The target was a 2'-5' RNA ligase family protein from Bacillaceae, possibly a single domain of it, and the binder was a 118-residue nanobody (VHH).

Target sequence: MYWVVALFDEETEQKVMDIWQELCDQSISYYVNKVKDGKPHLTLASYEQLDKETFITELEAYCEGKEEVALTFNTVGSFLNYDTVFLSPVITTDLLKLHGAYHQAFAHYKEASNELYEPEQWIPHCTLANQPVTGNLSDVFGYCQKHVEPISGTIDRIAIIEKVGEENGKLVAPVIYTKRLSKSGVTNG

Starting nanobody: QVQLVESGGGLVQPGGSLRLSCVASGFAIGFLQINWFRQAPGKEREFVAGVPAKEDGSYYADSVKGRFTVSRDDAKNTVYLQMNSLKPEDTGVYYCKRTGQGPRDDLWGQGTQVTVSS

Folding the sequences together gives this model.
Amino acid sequence: MYWVVALFDEETEQKVMDIWQELCDQSISYYVNKVKDGKPHLTLASYEQLDKETFITELEAYCEGKEEVALTFNTVGSFLNYDTVFLSPVITTDLLKLHGAYHQAFAHYKEASNELYEPEQWIPHCTLANQPVTGNLSDVFGYCQKHVEPISGTIDRIAIIEKVGEENGKLVAPVIYTKRLSKSGVTNG
Amino acid sequence: QVQLVESGGGLVQPGGSLRLSCVASGFAIGFLQINWFRQAPGKEREFVAGVPAKEDGSYYADSVKGRFTVSRDDAKNTVYLQMNSLKPEDTGVYYCKRTGQGPRDDLWGQGTQVTVSS
């Protein structure tokens, strides 16, 4: 199981991790404890199986010269078929281009890909809490709506996460590859 | 109680056939991709076939193409794996999975044993 993810600048990443910790401290959600060394992200795609070395080589070449993407979280949402609460980004043209261009370039990996991350199906999200929050889902939503401020930042890296197992009830899913994106070319605008 | 339950495993001779079922409870499969995996003794769990929510685009591992067929019956909340021309290499525990939207959102069945005895 592999995820191709967009990672955020360090300040934005820390803001989301602080929200995870605050929900835990309030006994509302323990999501901060579910993934060993987990990082906030947007998932661009996931794959059940890959030729890992070939895929990393192709992703590195694809990301070469790609620019950072501006990101604003200003919405809290939940999926209808899941007990998941998430931050939803503003859907900008640049965000849609990032996702769409990836799937065009990697269309030959469509076998065993998760349809939920494909163009026309994609709901971009950064998880705050998930399963099982029976009786707590509305509490997570209510808390976030009152206490979480809008977050503005950048997507500054593309990474690959590999599921390798579980340790002490935590998912072990290390980042196995990261490519830093280029700074924006708009420096005099 | 959100769950997936596999059935239809058993002992079969090489060249034989089996049909596996995966029944979902606590959620509707109508808009969800359900995938089949298998695990042979001492091996990692491997992808077998994908059952997409859209009508076209079933996916198969190369080792099973032309021998295995997937289908779904959304009214029965069930996906199927038809296994034909079975080989000893097909021996293992077969699982169905609903892929989640994030870490630990994956839902696995308990598995059903398939044994192909030469």

Residues are numbered sequentially along each chain, not by an antibody scheme. The site included a largely polar stretch of the target from Glu111 to Tyr117, the acidic loop residue Glu48, and nonpolar side chains such as Phe79, Tyr82 and Leu171. The nanobody met it with all three CDR loops and with framework residues Phe37 and Phe47.

All structures and outcomes here come from computation, not from an assay. Each round changed the nanobody and compared it with the baseline, the best design up to that point.

## Round 1

Asn35Gly + Thr99Asp altered CDR1 and CDR3. Asn35 had hydrogen-bonded to target Glu48, and Thr99 had rested against target Asn114. The pair was expected to reduce affinity greatly, and the baseline was kept. The variant could not be placed reliably on the target. Losing a partner for Glu48 while adding a negative charge nearby may have been costly, but the changes were not separated.

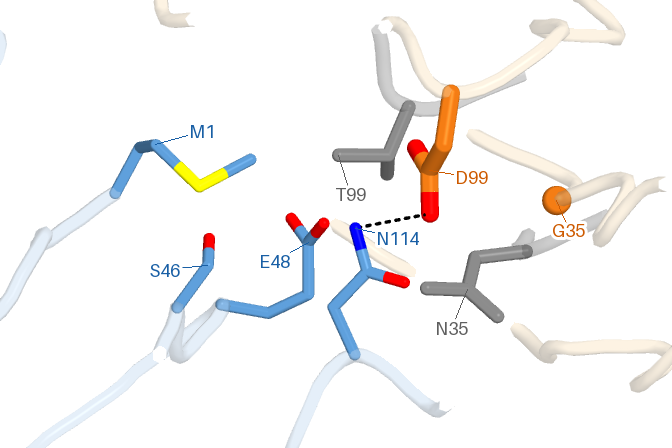
Asn35Gly + Thr99Asp near target Glu48 and Asn114, with old side chains in gray, new ones in orange and target residues in blue. In every panel, a dashed line is a polar contact in that particular model; the discussion ignores those that don't recur across predictions.

## Round 2

Gln33Met replaced a CDR1 residue that lay against target Glu115 and hydrogen-bonded to the backbone of target Ser113 and Glu115. The predicted effect was negative, and the change was dropped. No dependable binding geometry emerged. Methionine is similar in size to glutamine but lacks its amide, suggesting that this position needed hydrogen bonding more than bulk.

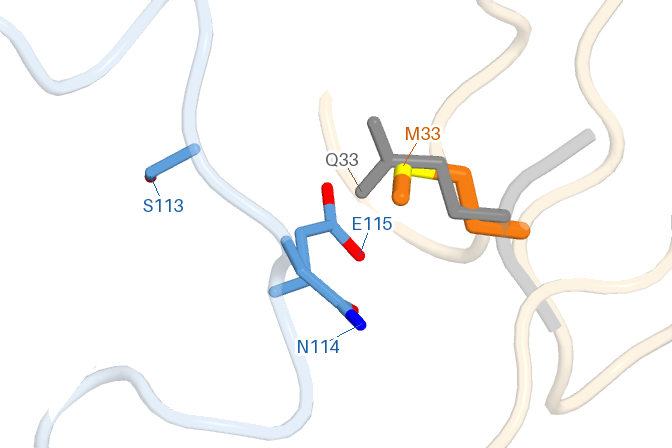
Gln33Met beside target Ser113, Asn114 and Glu115.

## Round 3

In CDR2, Pro52Arg replaced a proline that only grazed target Glu115. This change was expected to enhance affinity and entered the baseline. Arg52 formed salt bridges with target Glu115 and Glu118 and hydrogen bonds to the backbone of target Lys110 and Ser113. Its long, positive side chain reached acidic groups that proline could not engage, which apparently outweighed the like charge of nearby Lys110.

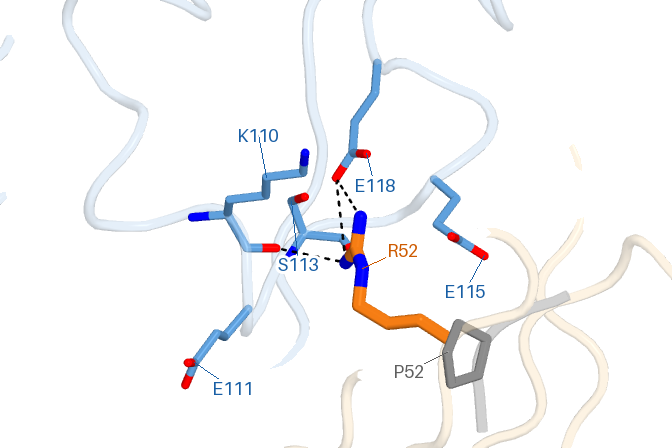
Pro52Arg with target Lys110, Ser113, Glu115 and Glu118.

## Round 4

Gln33Val + Tyr59Phe removed a polar group from each of CDR1 and CDR2. Gln33 had bonded to the backbone of target Ser113 and Glu115, while Tyr59 had leaned on target Glu111 and Ala112. Predicted affinity fell, and neither change was retained. Phe59 preserved the tyrosine's contacts, whereas Val33 still touched Glu115 but made no hydrogen bonds. Together with round 2, this pointed to the lost amide as the likelier cause.

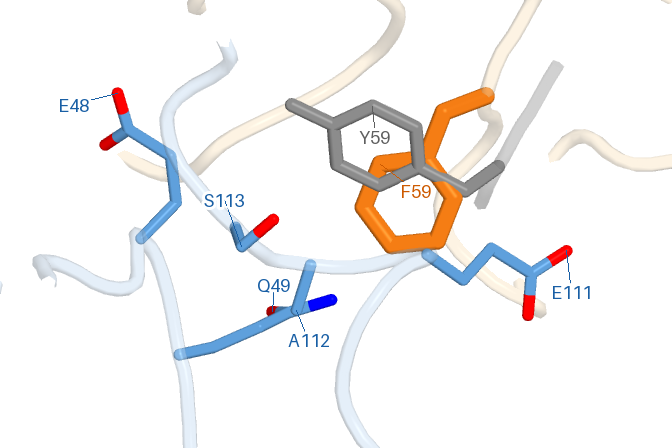
Tyr59Phe near target Glu111, Ala112 and Ser113.

## Round 5

Thr99Phe enlarged the CDR3 residue lying against target Asn114. Affinity was expected to stay about the same, so Thr99 remained. The ring reached target Met1 and Glu48 as well as Asn114, and its backbone bonded to target Tyr82. However, binder Gly100 and Gly102 lost their backbone hydrogen bonds to the target, so gains and losses may have cancelled.

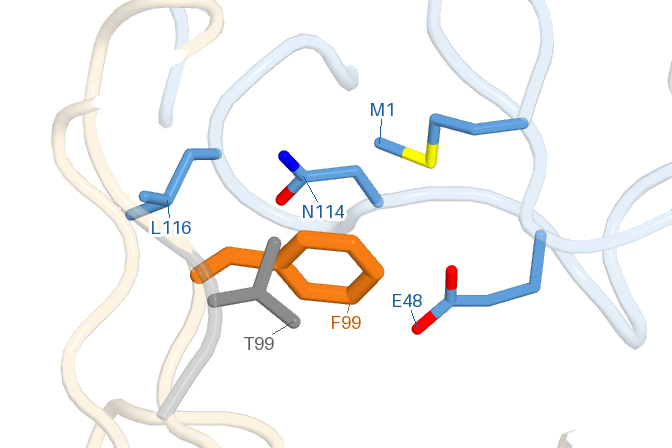
Thr99Phe among target Met1, Glu48, Asn114 and Leu116.

## Round 6

Pro103Leu changed a CDR3 residue in contact with target Trp3 and Leu171. The predicted effect was positive, and Leu103 was carried forward. Leucine kept those neighbors and also reached target Val35 and His41. It probably filled this largely nonpolar pocket better than the compact proline ring. The gain came even though binder Gln33 and Glu55 lost some target contacts.

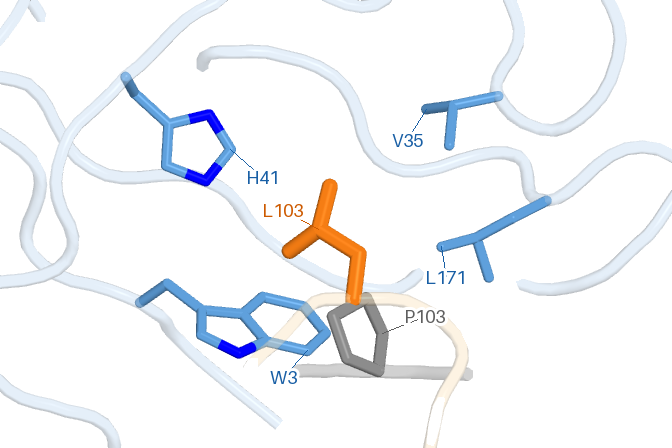
Pro103Leu with target Trp3, Val35, His41 and Leu171.

## Round 7

Gly100Pro stiffened CDR3 at a residue whose backbone hydrogen-bonded to target Asn114. The predicted effect was neutral, leaving the baseline as it was. Pro100 kept that bond and touched target Met1, while binder Thr99 exchanged its hydrogen bond to target Glu48 for one to Asn114. The loop seemed to accommodate the ring without profiting from it.

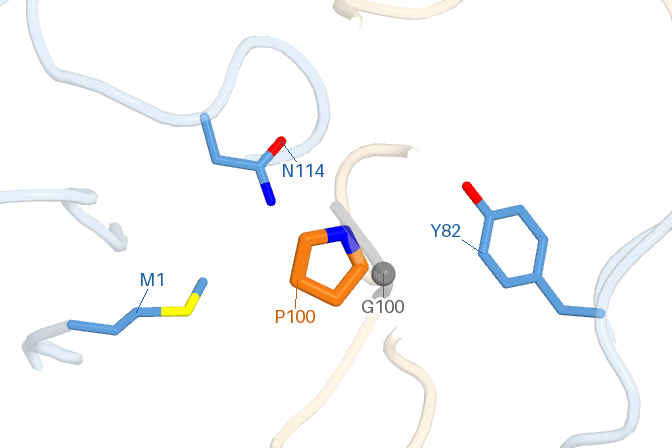
Gly100Pro near target Met1, Tyr82 and Asn114.

## Round 8

Tyr59Lys + Gly102Leu altered CDR2 and CDR3. Tyr59 had covered target Glu111 and Ala112, and the backbone of Gly102 had bonded to target Tyr117. A large reduction in affinity was predicted, and both changes were discarded. Lys59 bonded to the backbone of target Glu111 and Ser113 but left Ala112. Leu102 kept the Tyr117 bond and met target Thr84. Elsewhere, binder Asn35 and Phe47 stopped packing against target Glu48, and Leu103 lost target Val35. The new side chains may have shifted the nanobody, though their shares of the loss were unclear.

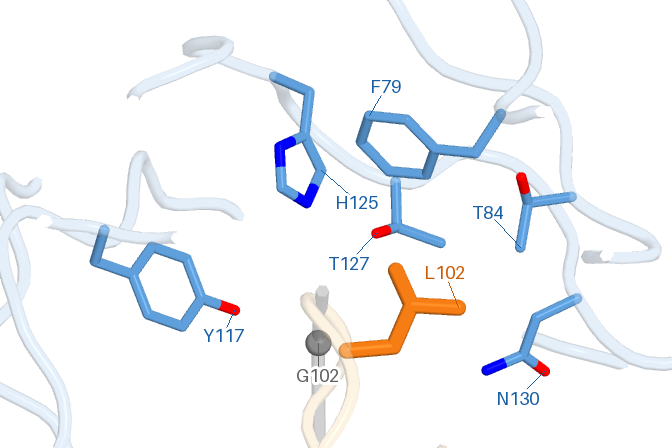
Gly102Leu among target Thr84, Tyr117, His125, Thr127 and Asn130.

## Round 9

Leu32Tyr + Thr99Leu combined changes in CDR1 and CDR3. Leu32 had touched target Leu116, while Thr99 had bonded to target Glu48 and contacted target Asn114. Together they were expected to enhance affinity, and both joined the baseline. Tyr32 hydrogen-bonded to target Asn81 and lay against target Tyr82, a loop surface plausibly suited to an aromatic ring with a polar tip. Leu99 stayed against Asn114, gave up the Glu48 bond and gained a backbone bond to Tyr82. Neither change could be credited alone.

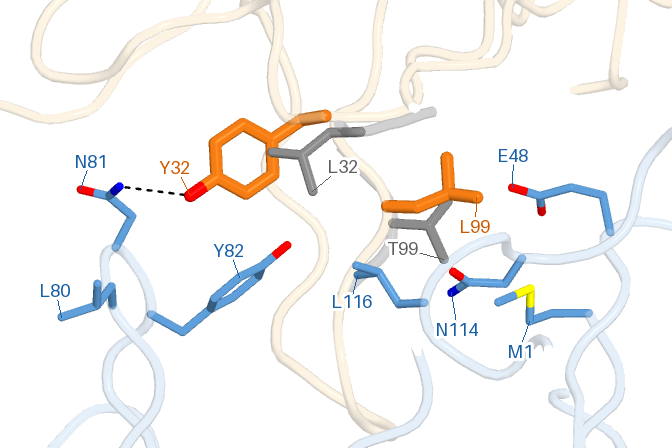
Leu32Tyr + Thr99Leu with target Glu48, Asn81, Tyr82, Asn114 and Leu116.

## Round 10

Leu99Asn put a polar side chain where leucine had touched target Asn114 and bonded through its backbone to target Tyr82. No appreciable change in affinity was predicted, and Leu99 stayed. Asn99 made the same contacts. As in round 5, the position appeared tolerant of different uncharged side chains, hinting that Tyr32 had mattered more in round 9.

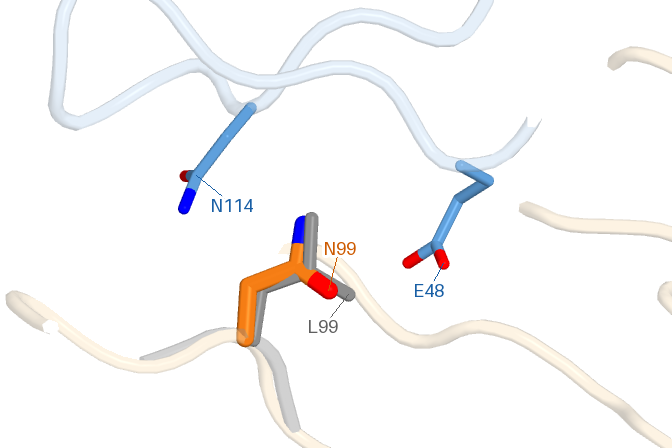
Leu99Asn near target Glu48 and Asn114.

## Round 11

Leu103Ile + Asp105Arg both fell in CDR3. Leu103 had nestled among target Trp3, Val35, His41 and Leu171, and Asp105 had touched target Tyr82. The predicted effect was strongly negative, so the baseline stood. Ile103 no longer reached Trp3 or His41. Arg105 stayed against Tyr82 and bonded to target Thr84, while binder Arg52 lost its salt bridge to target Glu115. Isoleucine, which branches closer to the backbone, may have fitted the pocket poorly, but the charge reversal could also have contributed.

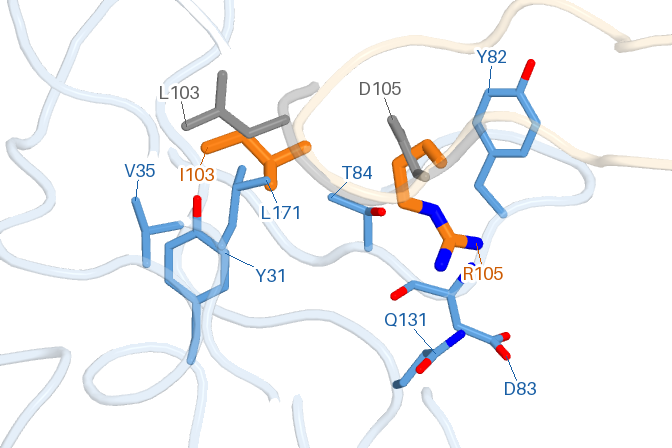
Leu103Ile + Asp105Arg with target Val35, Tyr82, Thr84 and Leu171.

## Round 12

Lys97His + Gly102Val replaced the CDR3 residues that formed a salt bridge with target Glu48 and a backbone bond with target Tyr117, respectively. This combination was expected to reduce affinity and was set aside. His97, shorter and mostly uncharged, found no stable partner. Val102 touched target Thr127 and Asn130 but lacked the Tyr117 bond, and neighboring Leu103 lost target Val35 and Leu171. Either the missing salt bridge or a displaced loop could have been responsible.

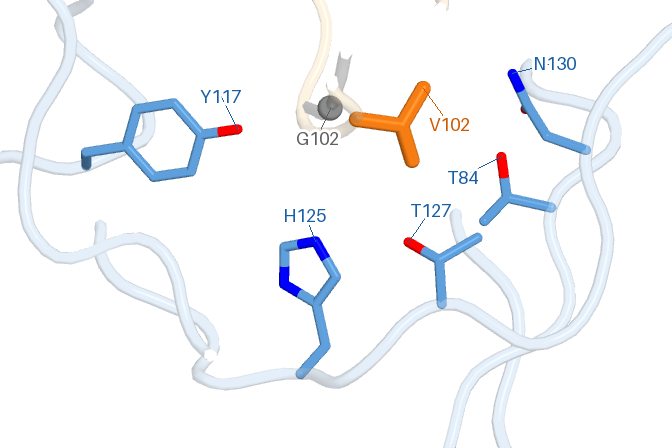
Gly102Val among target Tyr117, His125, Thr127 and Asn130.

## Round 13

Ala53Lys + Arg98Lys introduced lysines into CDR2 and CDR3. The backbone of Ala53 had bonded to target Glu115, while Arg98 had bonded to the backbone of target Asn81 and lain against target Tyr82. The predicted effect was negative, and neither was adopted. Both lysines preserved these contacts, and Lys53 added a hydrogen bond to target Gln121. However, binder Lys54 no longer packed against Glu115 or Gln121. Lys53 may have displaced its neighbor, but the contacts gave no clear explanation.

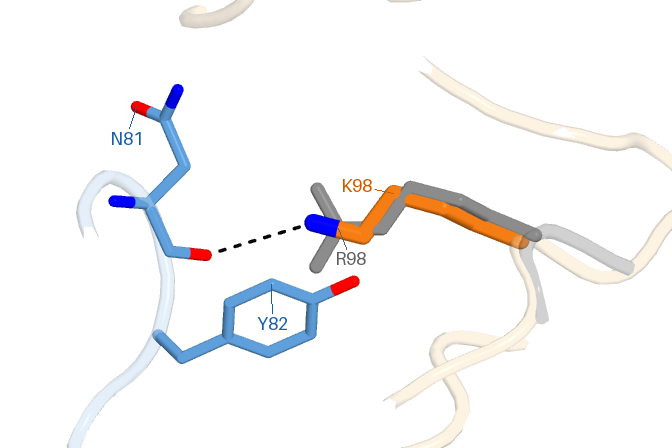
Arg98Lys beside target Asn81 and Tyr82.

## Round 14

Tyr59Ser + Lys97His replaced the CDR2 ring lying on target Glu111 and Ala112 and the CDR3 charge paired with target Glu48. Affinity was expected to decline, and the baseline was unchanged. Ser59 only brushed Glu111, and His97 scarcely reached Glu48. Both side chains were probably too short to replace the original interactions, although their effects were not isolated.

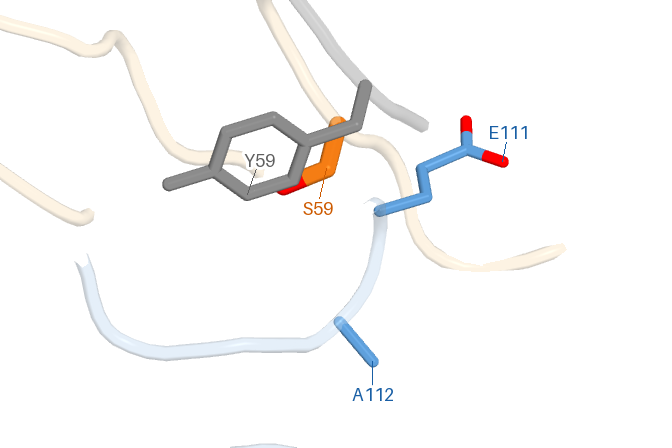
Tyr59Ser beside target Glu111 and Ala112.

## Round 15

Gly102Leu was tested alone, at the CDR3 position whose backbone bonded to target Tyr117. It was expected to reduce affinity, so glycine was retained. Leu102 touched target Thr84, but the Tyr117 bond disappeared. Binder Tyr32 also lost target Asn81 and Tyr82, and Arg98 lost its bond to Asn81. Consistent with rounds 8 and 12, a bulky side chain here seemed to disturb contacts elsewhere.

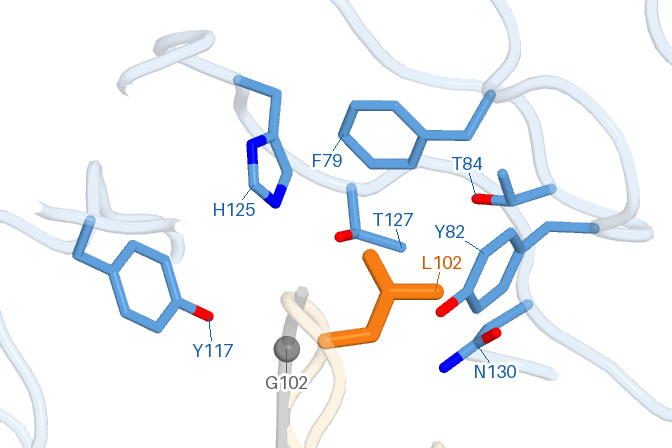
Gly102Leu with target Tyr82, Thr84, Tyr117 and His125.

## Round 16

Glu55Gln neutralized a CDR2 residue that formed a salt bridge with target Lys110 but also sat near the like charges of target Glu115 and Glu118. Predicted affinity was essentially unchanged, and Glu55 was kept. Gln55 hydrogen-bonded to Lys110 and, through its backbone, to Glu115. Relief from repulsion may have offset the lost salt bridge.

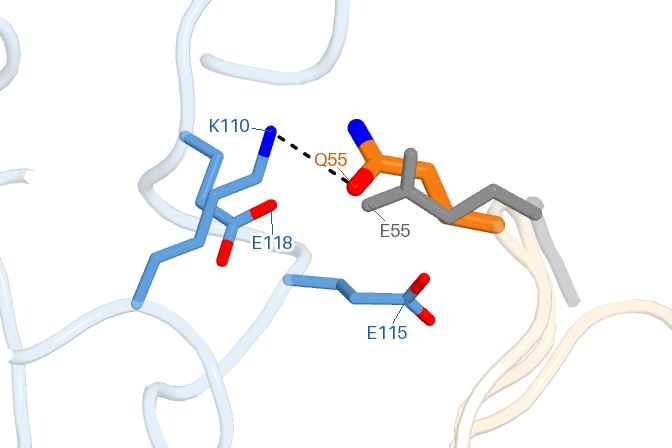
Glu55Gln with target Lys110, Glu115 and Glu118.

## Round 17

Glu55Asn placed a shorter amide at the same position, where glutamate had paired with target Lys110 near target Glu115 and Glu118. The predicted effect was again neutral, and the baseline held. Asn55 made no persistent contact with the target, suggesting that Glu55 contributed little on balance.

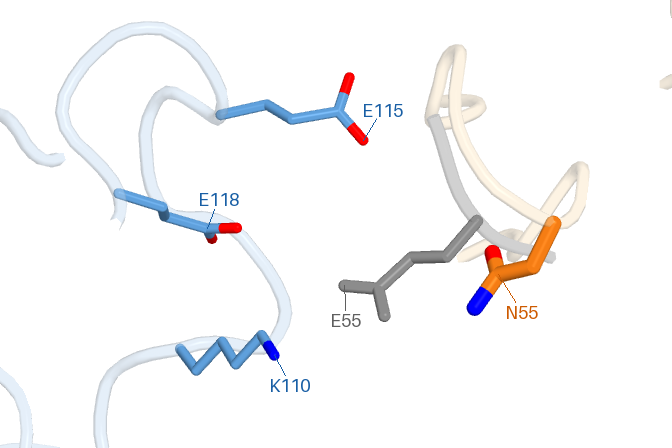
Glu55Asn near target Lys110, Glu115 and Glu118.

## Final design

The best design carried Leu32Tyr + Pro52Arg + Thr99Leu + Pro103Leu, from rounds 3, 6 and 9. It was expected to have much higher affinity than the starting nanobody, and its interface was predicted with confidence.

Final nanobody: QVQLVESGGGLVQPGGSLRLSCVASGFAIGFYQINWFRQAPGKEREFVAGVRAKEDGSYYADSVKGRFTVSRDDAKNTVYLQMNSLKPEDTGVYYCKRLGQGLRDDLWGQGTQVTVSS

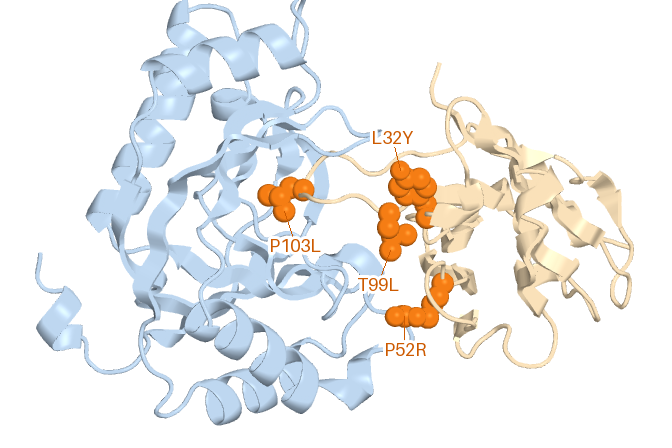
The final complex, with the target in pale blue, the nanobody in pale orange and the side chains that differ from the start as orange spheres.

## What the predictions favored

The clearest preferences were for arginine at binder position 52, reaching target Glu115 and Glu118, and leucine at binder position 103, filling the pocket of target Trp3, Val35, His41 and Leu171. The predictions also favored the amide of binder Gln33 against the target backbone and the small Gly102 beside target Tyr117.

Support was less direct, coming from paired changes, for a polar aromatic residue at binder position 32 against target Asn81 and Tyr82, and a ring at position 59 over target Glu111 and Ala112. The same was true of binder Lys97 and Asn35 as positive and polar partners for target Glu48. Binder positions 55, 99 and 100 accepted the uncharged replacements tested singly, with little predicted effect.

The predictions argued against nonpolar residues at binder position 33 and bulk at 102 and, more tentatively, against isoleucine at 103 or removing the partners of target Glu48. Overall, they favored new contacts that matched the local chemistry of the target while leaving the rest of the interface largely in place.